# Mutating a nanobody against a starvation-inducible DNA-binding protein

The target was the starvation-inducible DNA-binding protein from Cohnella: MPKIQNNLNQNLADWSVIYFKLHHFHWYVKGPHFQTLHLKFEELYDFAAISLDEVAERILSIGGKPASTMKEYLSLTKVKEGGDETKDVDMVKAVIDDFILLTNGLNETMELAEEAGDAPTADLLTKQVEALQKHIWMLSATAGINVPTKVKA

The starting binder was a 125-residue nanobody: QVQLVESGGGLVQAGGSLRLACIASGRTSIINIMAWFRQAPGKEREFVAAIWRALGIAYYGESVKGRFTISRDNAKNTVYLQMNRLKPEDTAVYFCAAHKKFSLEVGYEDDYDFWGQGTQVTVSS

Predicted structure:
């Protein structure tokens, strides 16, 4: 399979596992931010549903075969499944980490698409990266994550 | 793969302003974060400011908050540092840096993949 299709399938698997992980957080979140986070996790899994379908359909449109079973997704994904988070803020941090991982995975696929002159793939993934970074920013503010500014020797 | 070139340094009196520019060339599509660091003589390199290239969200070191502004022009692959109300303590070589991977940890110099040569800023009393 071409390198672009392999990377898109990695991205699809990550999106798909994040989609189910966000449902887990939506159902299990408790704590002082429950009402806000319950709705936010739903917003985010709706975003993941649209995004995974865009990637799968791009794979089809370039003559590839999208991964489409849970077994395939779990074998390909780099995303850790949910279930270990004990506090609402830990769930938010896990989503931030997963979105960062996915952002970097999409950037790798964009690099391959640009090298191959596949502008439609690069354009799709650019839009997904921009949306992901916006969600990371908003989630970071929600979790009270401040950027460390310390200089290392 | 990526080259960074700083400009705009020079000599300025305390209370004055300078604007630094950093132009990126090469495979700039792989850059997610750009930053400024500075190093005064005999001191460790210090984080000044960083910007997320895509969204333009900025972060600042404590010593420069409220005085310095980082901005970007993605069409020109350029990042700017507007430095206002300059103090003699701001005297340093200012370095542009770029981070290939996207991260929330913007202040650690070891994480930056590409560096410019630096531009001297001197603030006289």
């Amino acid at each position: 399979m071409p390198k672009i299709q392999n990377n898109l399938n990695q991205n699809l698997a990550d999106w798909s596992v994040i989609y189910f992980k966000l449902h887990h957080f939506h159902w299990y979140v408790k704590g002082p931010h429950f009402q806000t986070l319950h709705l936010k996790f739903e917003e985010l899994y709706d975003f993941a549903a649209i995004s995974l379908d865009e990637v799968a359909e791009r794979i089809l449109s370039i003559g590839g075969k999208p991964a489409s079973t849970m077994k395939e997704y779990l074998s390909l994904t780099k995303v850790k499944e949910g279930g270990d988070e004990t506090k609402d803020v830990d769930m938010v941090k896990a989503v931030i980490d997963d979105f960062i991982l996915l952002t970097n995975g999409l950037n790798e696929t964009m690099e391959l698409a640009e090298e191959a002159g596949d502008a439609p793939t690069a354009d799709l993934l650019t839009k997904q990266v921009e949306a992901l970074q916006k969600h990371i920013w908003m989630l970071s503010a929600t979790a009270g994550i401040n950027v460390p500014t310390k200089v290392k020797a | 793969q990526v080259q960074l070139v700083e400009s705009g340094g020079g000599l300025v009196q305390a209370g004055g302003s300078l604007r630094l520019a950093c132009i990126a060339s090469g495979r700039t599509s792989i850059i997610n974060i750009m930053a400024w660091f500075r190093q005064a003589p005999g001191k460790e390199r210090e984080f000044v400011a960083a910007i997320w290239r895509a969204l333009g969200i900025a972060y600042y070191g404590e010593s420069v908050k409220g005085r310095f502004t980082i901005s970007r022009d993605n069409a020109k692959n350029t990042v700017y540092l507007q430095m206002n109300r300059l103090k003699p303590e701001d005297t340093a070589v200012y370095f542009c840096a770029a981070h290939k991977k996207f991260s929330l940890e913007v202040g650690y110099e070891d994480d930056y993949d590409f560096w410019g040569q630096g531009t001297q800023v001197t603030v006289s009393s």

The site was a helical surface and the target's C-terminal tail. The binder's CDR1 lay against target Glu111, Glu114 and Glu115, and CDR2 around Trp137. CDR3 ran from a patch containing target Ile100 and Ile136 to the tail, Val147 through Lys152. Numbering is sequential along each chain, not by an antibody scheme.

All structures and binding outcomes here were computed, not measured. Each candidate was built on and compared with the working design, the best one up to that point.

## Candidate 1: W52H/I57F

Predicted affinity decreased with W52H/I57F. Binder Trp52 and Ile57, in CDR2, had both packed against target Trp137, and the mutant could not be placed reliably. Histidine offers less nonpolar surface and phenylalanine needs more room, but either mutation could have been responsible.

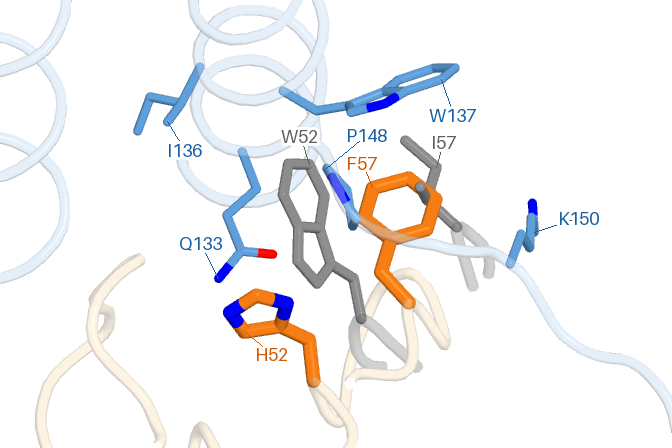
W52H/I57F near target Trp137, with old side chains gray, new ones orange and target residues blue. These views use one predicted model apiece and draw its polar contacts as dashes; some don't hold up in repeat predictions, and the text doesn't count them.

## Candidate 2: R27K/F102D

R27K/F102D lowered predicted affinity. In CDR1, Arg27 had formed salt bridges with target Glu111 and Glu115, while Phe102 in CDR3 had rested on target Ile100, Thr103, Gln133 and Ile136. The new binding mode was uncertain. Lysine keeps the charge, whereas aspartate is poorly suited to a largely nonpolar patch, though the pairing left their effects unresolved.

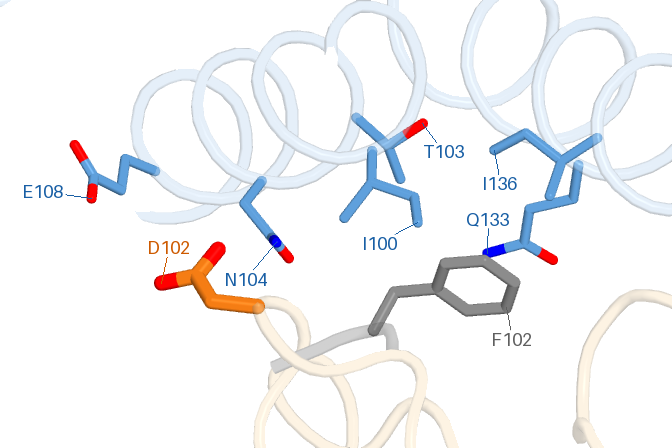
F102D, laid onto the earlier design's pose, beside target Ile100, Thr103, Gln133 and Ile136.

## Candidate 3: L104S

With L104S, predicted affinity fell. Leu104 in CDR3 had touched target Ile100 and Ile136. No dependable pose emerged, but a small, polar serine would probably leave those hydrophobic side chains uncovered.

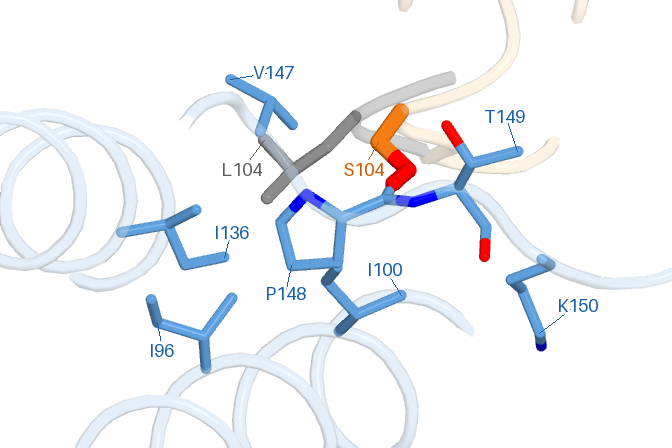
L104S beside target Ile100, Ile136 and Val147.

## Candidate 4: F102S

F102S also decreased predicted affinity, and its placement was unreliable. Serine could in principle keep Phe102's backbone hydrogen bond to target Asn104, so the loss more likely reflected the missing ring and its packing around target Ile100 and Ile136.

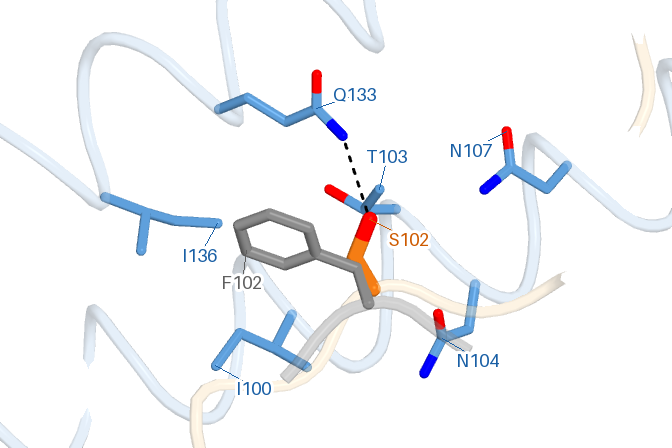
F102S with target Ile100, Thr103, Asn104 and Ile136.

## Candidate 5: L104F

Predicted affinity dropped with L104F, and the complex was not modelled with confidence. Phenylalanine is hydrophobic like leucine, but larger and flatter. Taken with L104S, this suggested that the space beside target Ile100 and Ile136 required the right shape as well as nonpolar character.

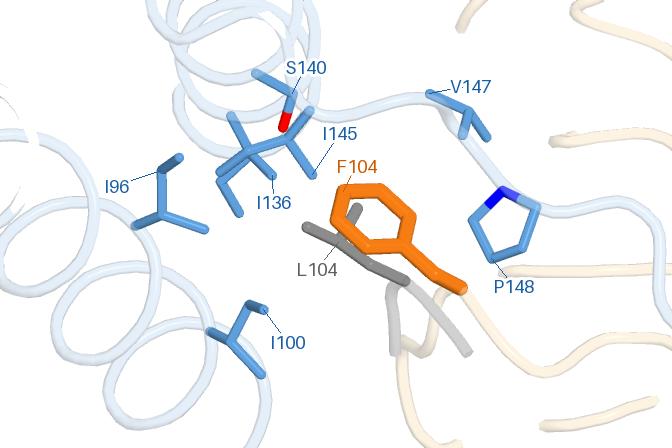
L104F near target Ile96, Ile100 and Ile136.

## Candidate 6: I57V

I57V increased predicted affinity and was carried forward. Valine, one carbon shorter, still packed against target Trp137. Elsewhere, binder Gly107 gained a backbone hydrogen bond with target Pro148, and binder Tyr108 settled against the same proline. The smaller side chain may have let the nanobody seat itself differently.

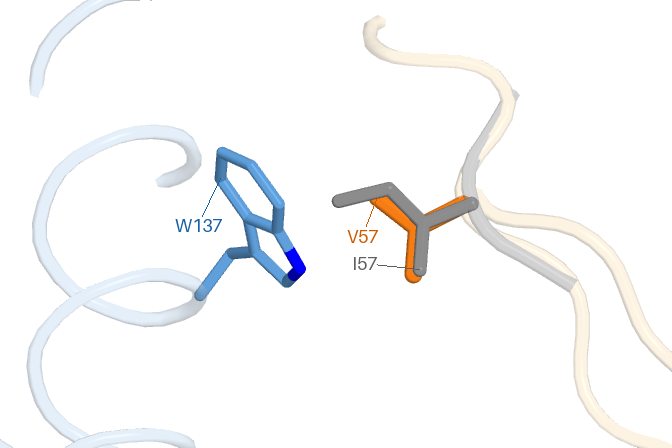
I57V against target Trp137.

## Candidate 7: E105D

Predicted affinity was essentially unchanged by E105D, which was not kept. Glu105 in CDR3 had leaned on target Pro148, which the shorter aspartate only grazed. Binder Tyr108 also left Pro148, and binder Glu109 left target Val151, suggesting that these tail contacts contributed little.

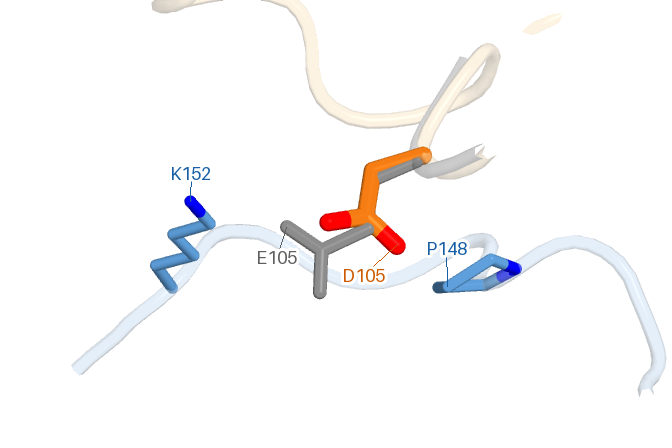
E105D near target Pro148 and Lys152.

## Candidate 8: K101N

K101N decreased predicted affinity. Lys101 in CDR3 had lain against target Asn104 in the starting design. Asparagine is shorter and uncharged, but without a trustworthy pose, the contacts did not explain the loss.

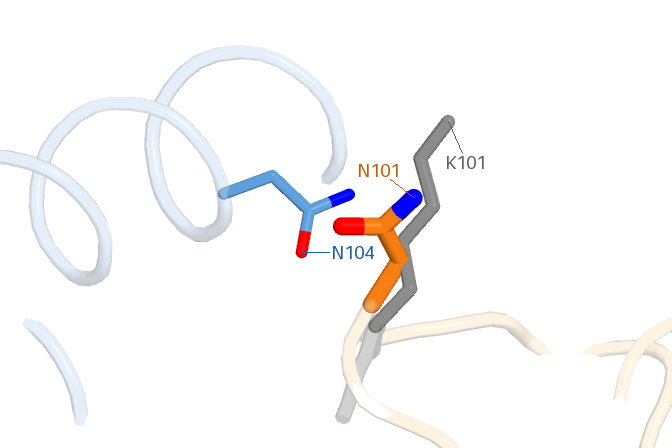
K101N beside target Asn104.

## Candidate 9: F102Y

Predicted affinity decreased sharply with F102Y. The mutation added only a hydroxyl to the ring that had packed among target Ile100, Thr103, Gln133 and Ile136, yet no convincing pose remained. The hydroxyl may have lacked room or a hydrogen-bonding partner.

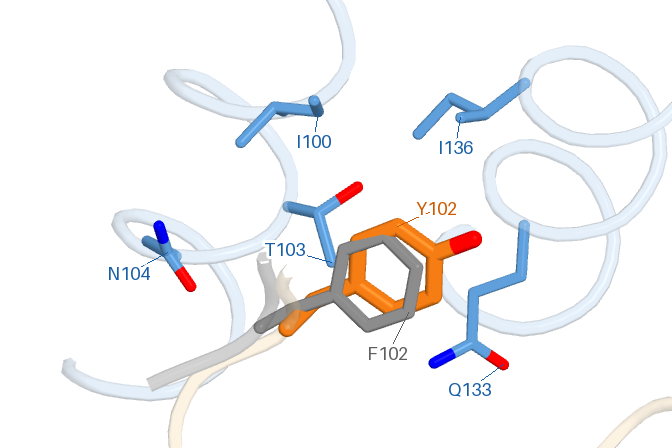
F102Y among target Ile100, Thr103, Gln133 and Ile136.

## Candidate 10: G107Y

G107Y reduced predicted affinity and left the pose in doubt. Gly107 in CDR3 had made backbone-to-backbone hydrogen bonds with target Pro148 and Val151. Glycine permits close approach and unusual backbone angles, either of which tyrosine might have prevented.

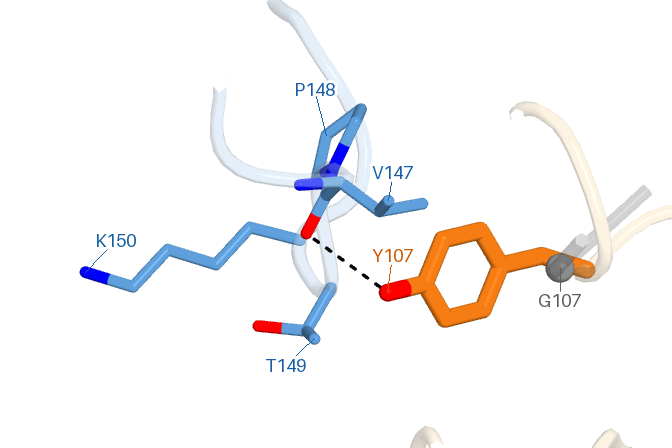
G107Y beside target Pro148, Thr149 and Lys150.

## Candidate 11: S29R

Predicted affinity rose with S29R, which joined I57V in the working design. Ser29 in CDR1 had hydrogen-bonded to target Glu114. Arginine packed along target Met110, Glu114 and Ala122, formed salt bridges with Glu114 and Asp123, and hydrogen-bonded to Thr126 and the Ala122 backbone. Its length and positive charge apparently suited this acidic region, outweighing lost contacts with target Pro148 and Val151.

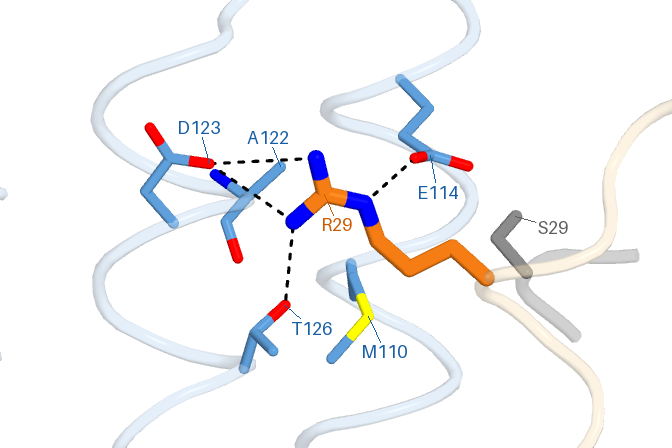
S29R with target Met110, Glu114, Ala122, Asp123 and Thr126.

## Candidate 12: R29S/V106L

R29S/V106L brought a decrease in predicted affinity. Back at binder position 29, serine offered only its hydrogen bond to target Glu114. In CDR3, Val106 had skimmed the tail, whereas leucine packed on target Val147. Binder Val57 also lost touch with target Trp137. Given the previous result, removing arginine was the likely cost, although V106L was not tested alone.

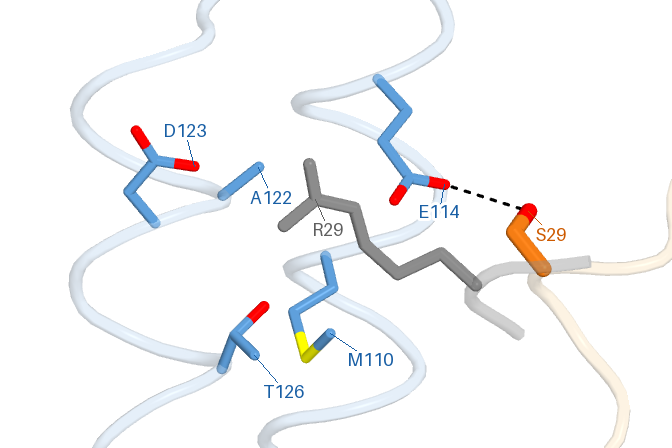
R29S with target Glu114, Ala122 and Asp123.

## Candidate 13: R27W

R27W left predicted affinity about level and was set aside. Arg27's salt bridge with target Glu115 gave way to tryptophan packing across Glu111, Glu114 and Glu115. Binder Lys100 gained a backbone hydrogen bond to target Asn107, while binder Arg29 lost its bond to target Thr126. Gains and losses seemed to balance.

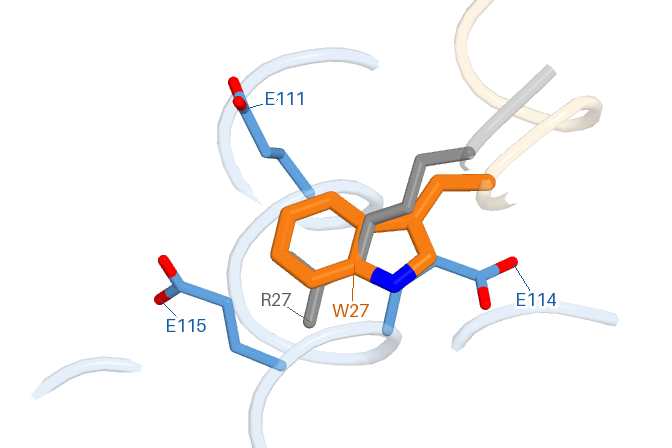
R27W over target Glu111, Glu114 and Glu115.

## Candidate 14: K101S

Predicted affinity held steady with K101S, and the working design kept its lysine. Both side chains only brushed target Asn104, so the positive charge appeared dispensable in this background.

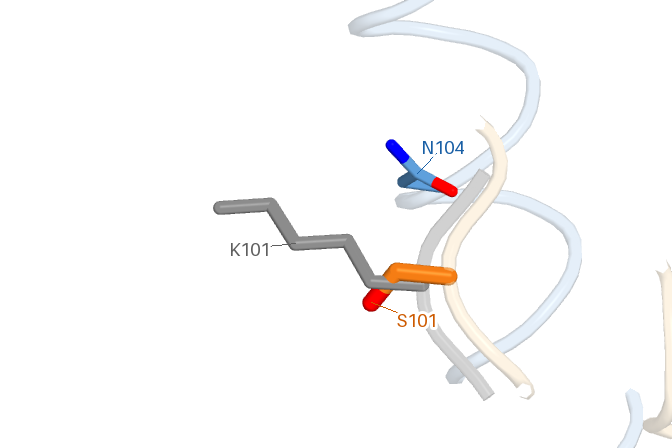
K101S near target Asn104.

## Candidate 15: N32L/K101N

N32L/K101N produced a large increase in predicted affinity, and both mutations were retained. In CDR1, Asn32's hydrogen bond to target Gln133 was exchanged for leucine packing on target Asn107. Binder Asn101 sat more closely against target Asn104 than lysine had. Binder Ile30 gained a backbone hydrogen bond to target Asn107 and contact with Met110, and binder Leu55 reached target Trp137.

The pair may have allowed a snugger fit overall. K101N alone had been unfavorable in an earlier background, and N32L was never tested alone, so neither could be credited separately.

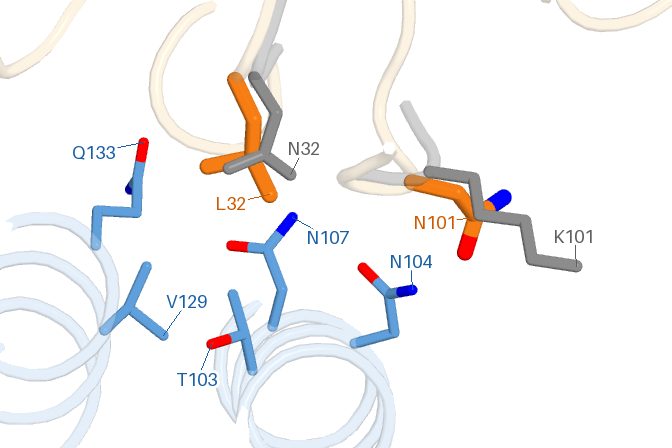
N32L/K101N with target Asn104, Asn107 and Gln133.

## Candidate 16: Y108L

Y108L made little difference to predicted affinity and was not adopted. Tyr108 in CDR3 had rested on target Lys150 and Lys152, while leucine touched only Lys150. The aromatic ring evidently added little here.

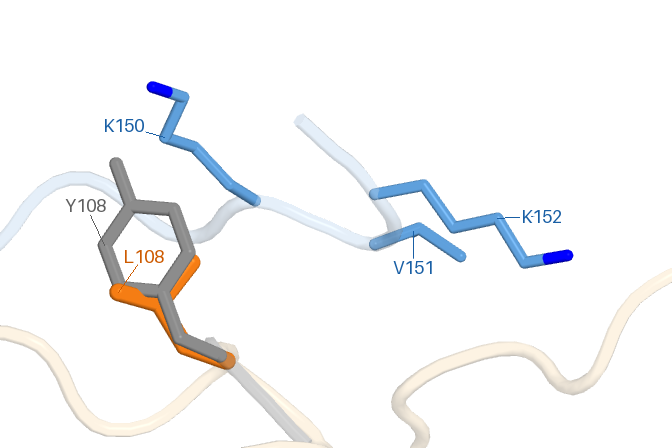
Y108L beside target Lys150 and Lys152.

## Candidate 17: R53L

Predicted affinity stayed much the same with R53L, so Arg53 remained. Neither side chain made lasting contact with the target from this CDR2 position. Binder Phe102 lost its contact with target Ile100, at no apparent cost.

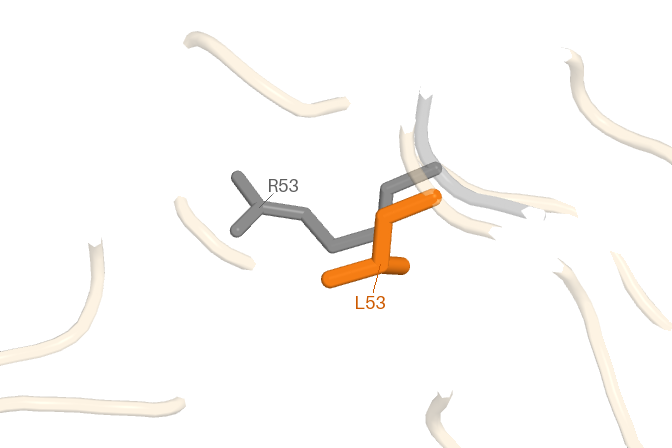
R53L, with no target residue close enough to be drawn.

## The final design

The best design was candidate 15, carrying S29R/N32L/I57V/K101N. Its predicted affinity was far above that of the start, and its interface was modelled with confidence.

Its sequence was: QVQLVESGGGLVQAGGSLRLACIASGRTRIILIMAWFRQAPGKEREFVAAIWRALGVAYYGESVKGRFTISRDNAKNTVYLQMNRLKPEDTAVYFCAAHKNFSLEVGYEDDYDFWGQGTQVTVSS

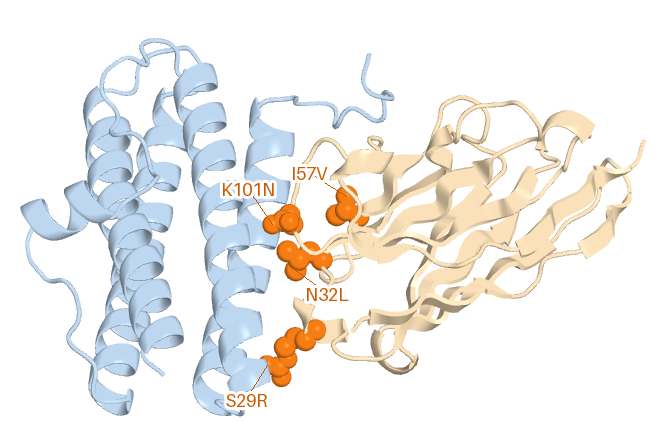
The final complex, with the target pale blue, the binder pale orange and the mutated side chains as orange spheres.

## What the predictions favored

On the target's Ile100/Ile136 patch, the predictions favored phenylalanine at binder position 102, with leucine beside it at 104. Around target Trp137, they favored the nonpolar group of binder Trp52, Leu55 and a compact Val57. The acidic region near target Glu114 and Asp123 was better served by a long, positive arginine at binder position 29 than by serine. Near target Asn107 and Asn104, binder Leu32 and Asn101 were favored as a pair.

The changes to avoid were serine or tyrosine at binder position 102, serine or phenylalanine at 104, tyrosine in place of Gly107, and the pairs W52H/I57F and R27K/F102D. Binder positions 27, 53, 105 and 108 each tolerated a single substitution, but with no predicted gain.